Designing an antibody Fv against a glutaredoxin family protein

A threonine on an exposed strand offers both its hydroxyl and its backbone to an approaching binder. It sits between a partly hydrophobic helix and an arginine-rich N-terminus on our target, a glutaredoxin family protein from Gammaproteobacteria. All structures and binding effects here are computed predictions, not laboratory measurements.

Target sequence: MTRRVAKLYVTDDCSLCDIALDMLIRSKVMSGVVLTTVDVALDDDLFTTYGDLIPVLAYAGNTMNWPFTMTDIESFIAQSEKRS

Starting Fv: VH: DVQLQESGPSLVKPSQTLSLTCSVTGDSDTSDYWSWIRKFPGNRLEYMGYVDYFLDVDYNPSLKSRISITRDTSKNQYYLDLNSVTTEDTATYYCANGPVEYWGQGTLVTVSA VL: DIVLTQSPATLSVTPGNSVSLSCRASQSISRNLHWYQQKSHESPRLLIKYSNFSFSGIPSRFRGRGRGTRFRLSINSVETEDFGMYFCQQITFNSSTFGGGTKLEIK

The prefixes H: and L: mark the binder's heavy and light chains, and unprefixed residues belong to the target. Numbering runs sequentially along each chain and follows no antibody scheme. At the start, CDR-L1 meets that threonine, T37, while CDR-L2 covers the helix around L21 and I25. The heavy chain faces the N-terminus and the stretch from S31 to V34. Each step is made on the best design so far, called the parent, and compared with it.

1. How does H:D29E affect the predicted favourability of binding? It is essentially unaffected. The aspartate in CDR-H1 only grazes S31, while the longer glutamate reaches K28 and forms a salt bridge. An exposed ion pair may gain little over the hydration it replaces. The parent stays.

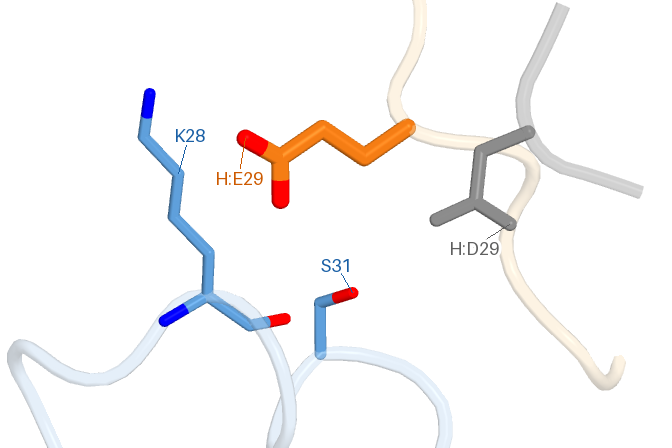
H:D29E near K28 and S31, with the old binder laid onto the new pose; in the close-ups, old side chains are gray, new ones orange and target residues blue. Dashes in these pictures mark polar contacts in a single prediction; the description keeps to bonds found in a majority of the models.

2. What is the expected affinity change with H:D52W, H:F54R and L:S30G together? A large decrease. In the parent's CDR-H2, H:D52 lies loosely beside T2, R3 and R4, and H:F54 rests against R4. In CDR-L1, L:S30 hydrogen-bonds to T37. The variant cannot be placed reliably on the target. Added bulk, a positive charge near arginines and a lost hydroxyl are all plausible causes, and the mutations are dropped.

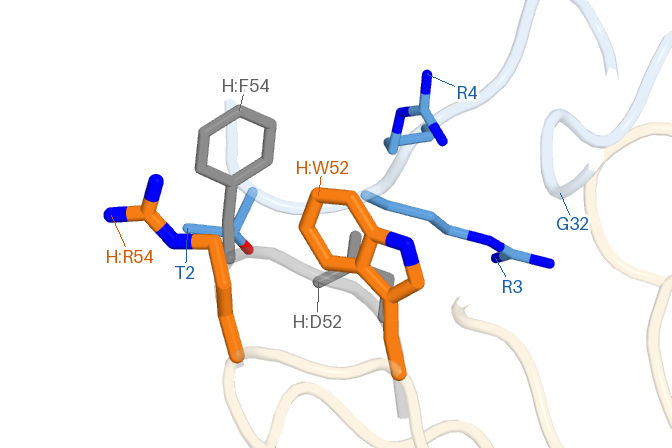
H:D52W and H:F54R, shown with T2, R3, R4 and G32.

3. Is the H:D56E variant predicted to hold the target as well as before? Yes, about as well. The CDR-H2 aspartate lies against M1 and R3, whereas glutamate keeps only M1. Lengthening the acid seems to offer nothing at this end of the site, so the parent is unchanged.

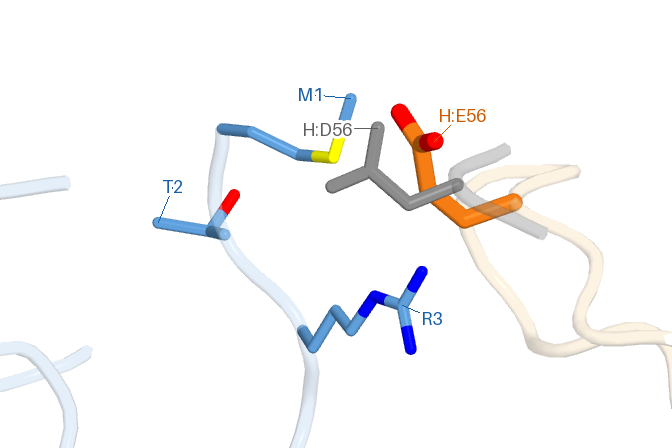
H:D56E beside M1, T2 and R3.

4. Going by predicted binding, would we be glad or sorry to order L:R31K with L:F55A? Glad, since binding improves. Lysine in CDR-L1 preserves the salt bridge to D18 and the backbone hydrogen bond to T37, though it gives up contact with L21 in this model. L:55 in CDR-L2 has no lasting target contact with either side chain, but framework residue L:K49 now meets I25. A small settling against the helix might explain the gain, which cannot be assigned to either mutation. Both enter the new parent.

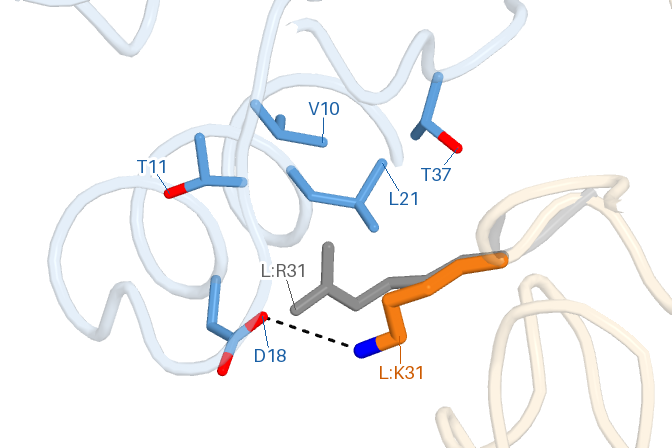
L:R31K with V10, T11, D18, L21 and T37.

5. What does H:Y33G do to modelled binding? It weakens it. The CDR-H1 tyrosine covers G32 and V34, while glycine only brushes G32, and H:F54 also loses its contact with R4. The ring probably fills space over this small nonpolar patch and helps steady the neighbouring loop. The tyrosine is kept.

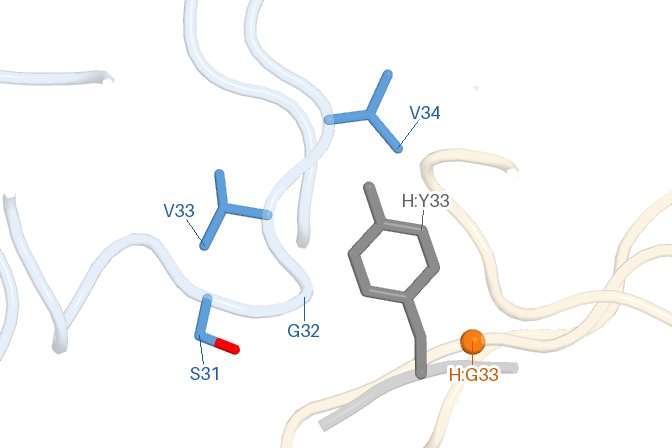
H:Y33G facing S31, G32, V33 and V34.

6. How do H:D56E and L:F53L together affect the predicted favourability of binding? It falls steeply. L:F53 in CDR-L2 spans L21, D22 and I25 on the helix, but leucine reaches only L21. Glutamate exchanges a faint contact with T2 for one with M1, and H:D58 loses its packing against R3. Because H:D56E was neutral on the earlier parent in step 3, the likelier cause is the loss of the broad aromatic face. Neither mutation is retained.

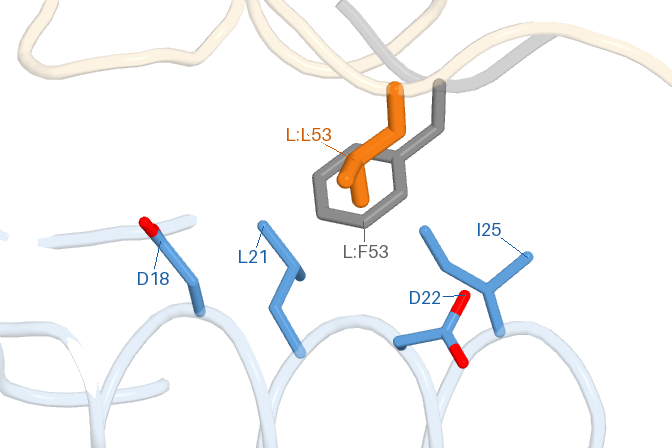
L:F53L alongside D18, L21, D22 and I25.

7. What affinity change is expected from H:D52F with L:S30G? A large decrease. The parent has a small acid just within reach of R4 and a serine hydrogen-bonded to T37, while the variant yields no trustworthy complex. As in step 2, an aromatic at H:52 comes paired with glycine at L:30, so crowding cannot be separated from loss of the hydroxyl. The parent stands.

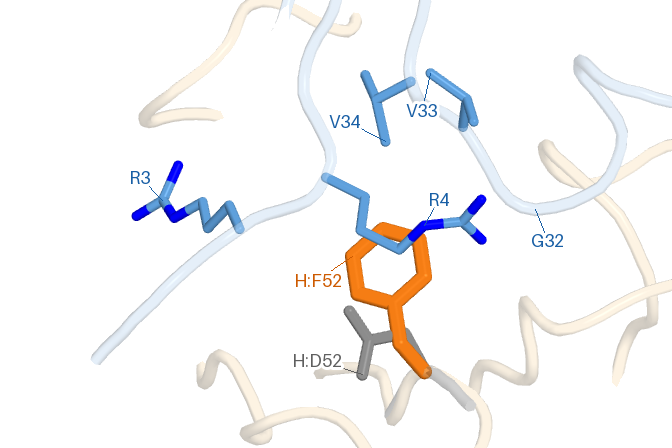
H:D52F with R3, R4, G32, V33 and V34.

8. Is a variant with H:Y50W, H:D52W and L:N32F predicted to hold on as well as the parent? No, far less well. The original CDR-H2 residues make only glancing contacts, H:Y50 with R3, V5 and V34, and H:D52 with R4. L:N32 in CDR-L1 lies against T36 and T37 and hydrogen-bonds to T37's backbone and side chain. Phenylalanine cannot supply those bonds, and the tryptophans may crowd the interface, but the variant's placement is too uncertain to tell. All three are discarded.

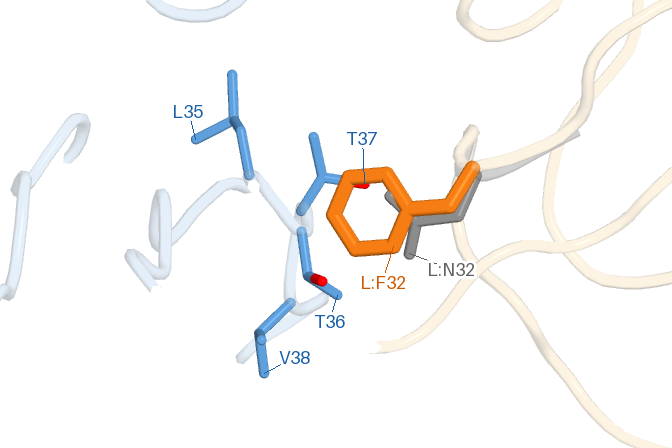
L:N32F near L35, T36, T37 and V38, with the variant laid onto the earlier design's pose.

9. On predicted binding, would we be glad or sorry to order H:D56N? Glad, because binding improves. In this parent the aspartate scarcely reaches T2, whereas asparagine hydrogen-bonds to T2's backbone and rests against R3. Nearby, H:D52 gains a hydrogen bond to the backbone of R4, and H:D32 shifts from G32 to bond with S31. An amide can donate hydrogen bonds as well as accept them, which may suit this exposed backbone better than either acid. The mutation is carried forward.

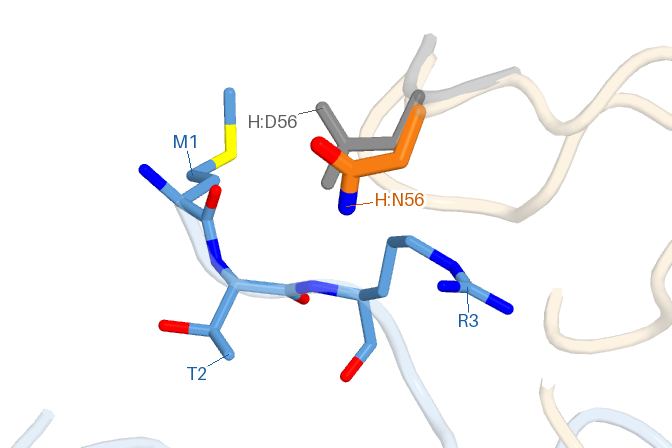
H:D56N next to M1, T2 and R3.

10. What do H:D32Q, L:F53K and L:T92K do to modelled binding? They weaken it greatly. In the parent, H:D32 in CDR-H1 bonds to S31, L:F53 covers the helix, and L:T92 in CDR-L3 just reaches T36. No dependable arrangement emerges for the variant. Putting a charge over L21 and I25 is a reasonable suspect given step 6, although the other mutations could contribute. The parent remains.

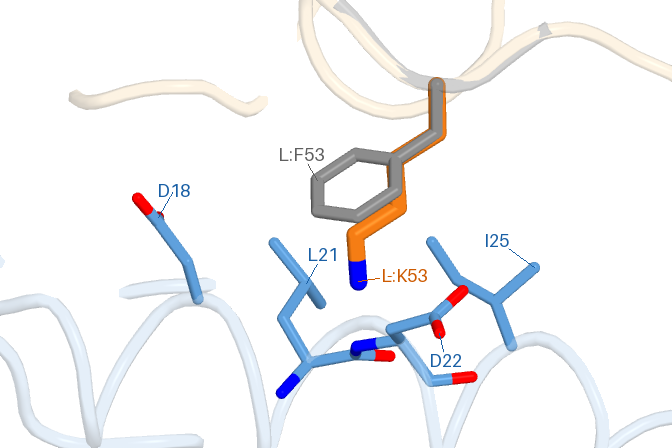
L:F53K near D18, L21, D22 and I25, with the variant laid onto the earlier design's pose.

11. How is the predicted favourability of binding affected by L:Y50S? It drops sharply. This CDR-L2 tyrosine nestles among L21, I25 and L35 and hydrogen-bonds to the backbone of L35, linking helix and strand. With serine, the binding mode becomes uncertain. Serine has a hydroxyl too, but presumably lacks both the reach to use it and the surface to cover the hydrophobic patch. Tyrosine stays.

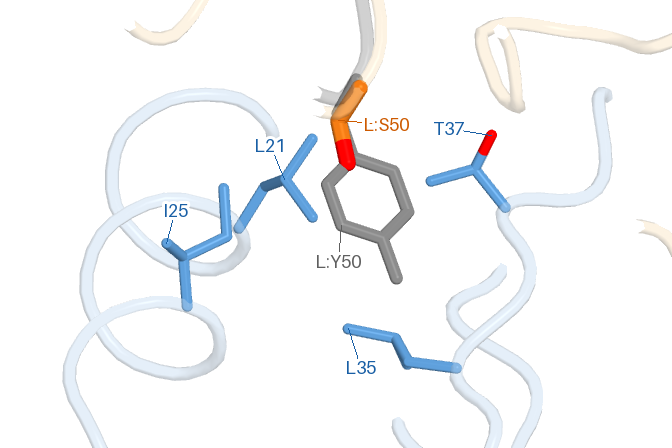
L:Y50S with L21, I25, L35 and T37, the variant laid onto the earlier design's pose.

12. What is the expected affinity change for H:D29Y? None to speak of. The aspartate, which now hydrogen-bonds to S31, gives way to a ring lying against K28, and H:D32 also loses touch with S31. Together with step 1, this suggests a tolerant edge position where contact with K28 brings no net benefit. We keep the parent.

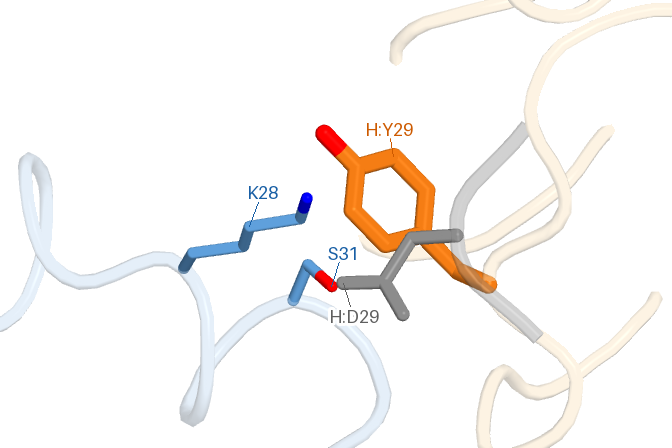
H:D29Y beside K28 and S31.

13. Is the H:Y33R variant predicted to grip the target as well as before? No, much less well. Tyrosine covers G32, V33 and V34, but arginine retains only V34. H:F54 picks up T2, yet H:D32 leaves S31, H:Y50 leaves V34, and H:D52 loses its bond to R4. With both glycine and arginine faring poorly, the patch appears to favour a broad, uncharged ring. The mutation is set aside.

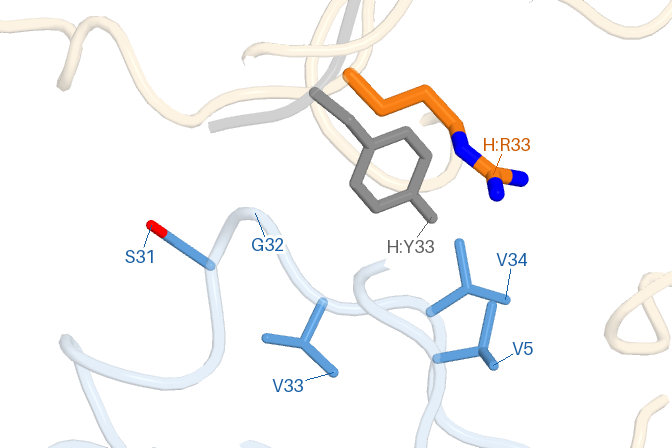
H:Y33R with V5, S31, G32, V33 and V34.

14. Judged by predicted binding, would we be glad or sorry to order L:S30L? Sorry, as binding becomes far worse. Serine sits against T37 and hydrogen-bonds to it, and the leucine variant has no convincing docked structure. Leucine both adds bulk and removes the hydroxyl. The glycine variants in steps 2 and 7 also lacked that hydroxyl, so its loss may be a common cause, though they carried other mutations. Serine remains.

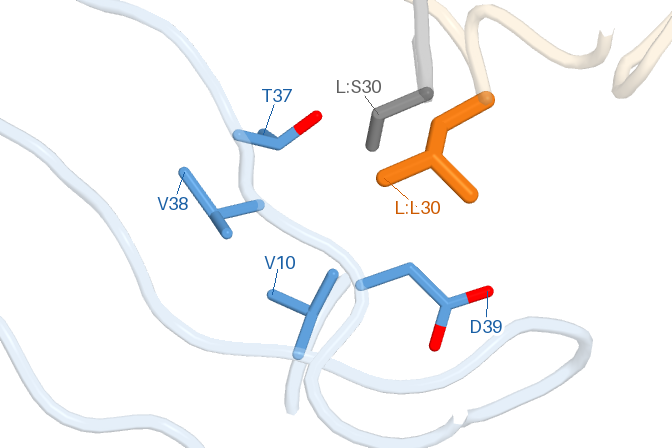
L:S30L near V10, T37, V38 and D39.

15. What do H:D52T, H:F54V and L:Y50F do to predicted binding? They weaken it severely. H:D52 had bonded to R4's backbone and H:F54 had touched M1, R4 and E81, but neither replacement keeps a stable contact. H:S31, H:D32 and H:Y50 lose contacts as well. Phenylalanine at L:50 still meets L21, I25 and L35, without the backbone hydrogen bond. Both chains thus give something up, and their shares of the damage are unknown. The parent is retained.

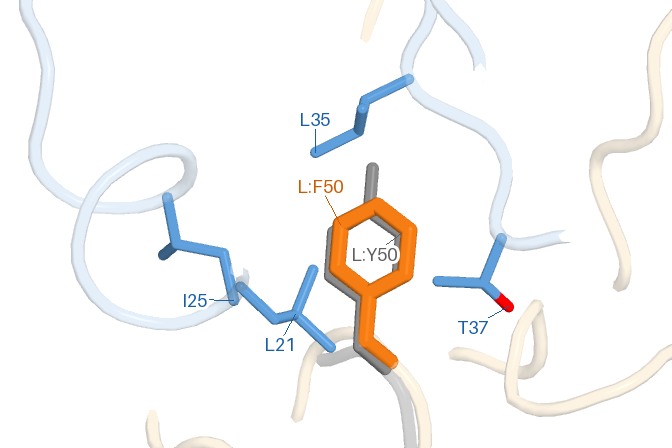
L:Y50F among L21, I25, L35 and T37.

16. How do H:S31D, H:D58L and L:N94D affect the predicted favourability of binding? It goes up. H:31 in CDR-H1 keeps its backbone hydrogen bond to R4. Leucine at H:58 in CDR-H2 still lies against R3 but gives up the salt bridge, and L:94 in CDR-L3 still only skims R3. H:N56 adds packing against T2, while H:D32 loses S31. These contacts do not clearly explain the gain, though the new acids may complement the arginines at a distance. All three mutations join the parent.

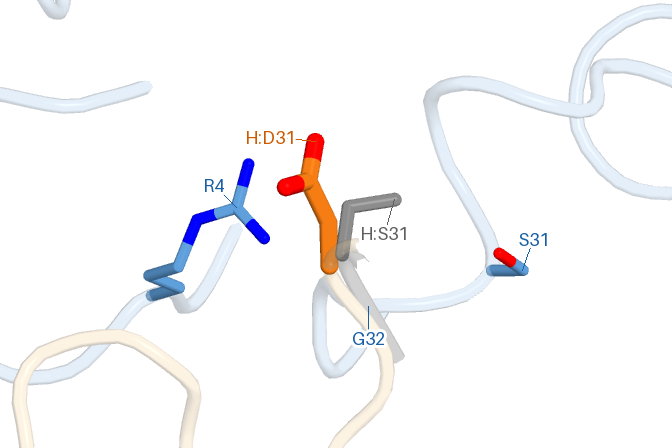
H:S31D with R4, S31 and G32.

17. What affinity change is expected from H:Y33F, L:N32D and L:F93Y? A decrease. The replacements at H:33 and L:32 preserve their predecessors' contacts. In CDR-L3, tyrosine at L:93 keeps V5 and the backbone bond to R3 and adds packing against R3, but loses K7 and the backbone bond to T36. H:L58 also leaves R3 and L:T92 leaves T36, although H:D32 regains its bond to S31. A shifted CDR-L3 could be responsible, as could partial burial of the new charge at L:32. None of the three is kept.

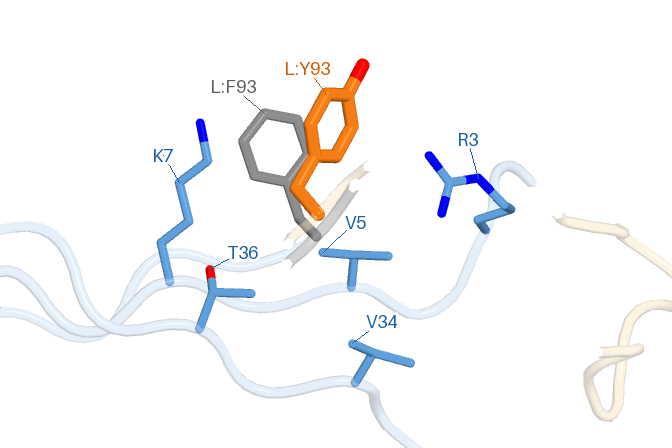
L:F93Y with R3, V5, K7, V34 and T36.

The best design is the one from step 16, carrying H:S31D, H:D56N, H:D58L, L:R31K, L:F55A and L:N94D. It is predicted to bind far better than the starting Fv, and its interface is modelled with confidence.

Final Fv: VH: DVQLQESGPSLVKPSQTLSLTCSVTGDSDTDDYWSWIRKFPGNRLEYMGYVDYFLNVLYNPSLKSRISITRDTSKNQYYLDLNSVTTEDTATYYCANGPVEYWGQGTLVTVSA VL: DIVLTQSPATLSVTPGNSVSLSCRASQSISKNLHWYQQKSHESPRLLIKYSNFSASGIPSRFRGRGRGTRFRLSINSVETEDFGMYFCQQITFDSSTFGGGTKLEIK

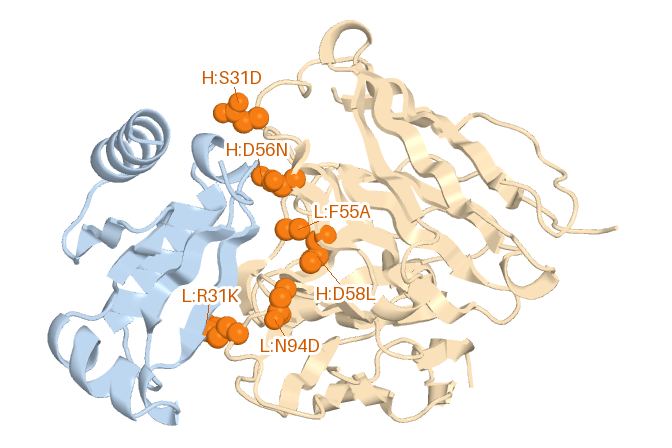
The whole final complex, with the target pale blue, the binder pale orange and side chains that differ from the start as orange spheres.

For this target, the predictions favour aromatic cover on the nonpolar patches, with compact polar groups along the exposed backbone. The clearest support is for tyrosine at L:50 over L21, I25 and L35, tyrosine at H:33 over G32 to V34, serine at L:30 against T37, and asparagine at H:56 beside the N-terminus.

Evidence from combined mutations also favours phenylalanine at L:53, H:54 and L:93, asparagine at L:32 and aspartate at H:52. In the final model, lysine at L:31 pairs with D18, and the untested L:R67 pairs with D12. H:29 tolerates quite different side chains without predicted benefit.

The predictions argue against shrinking the central aromatic residues or making them charged, against removing the hydroxyl at L:30, and, less directly, against bulky rings at H:52 or L:32. A new salt bridge at the rim is not enough to expect tighter binding.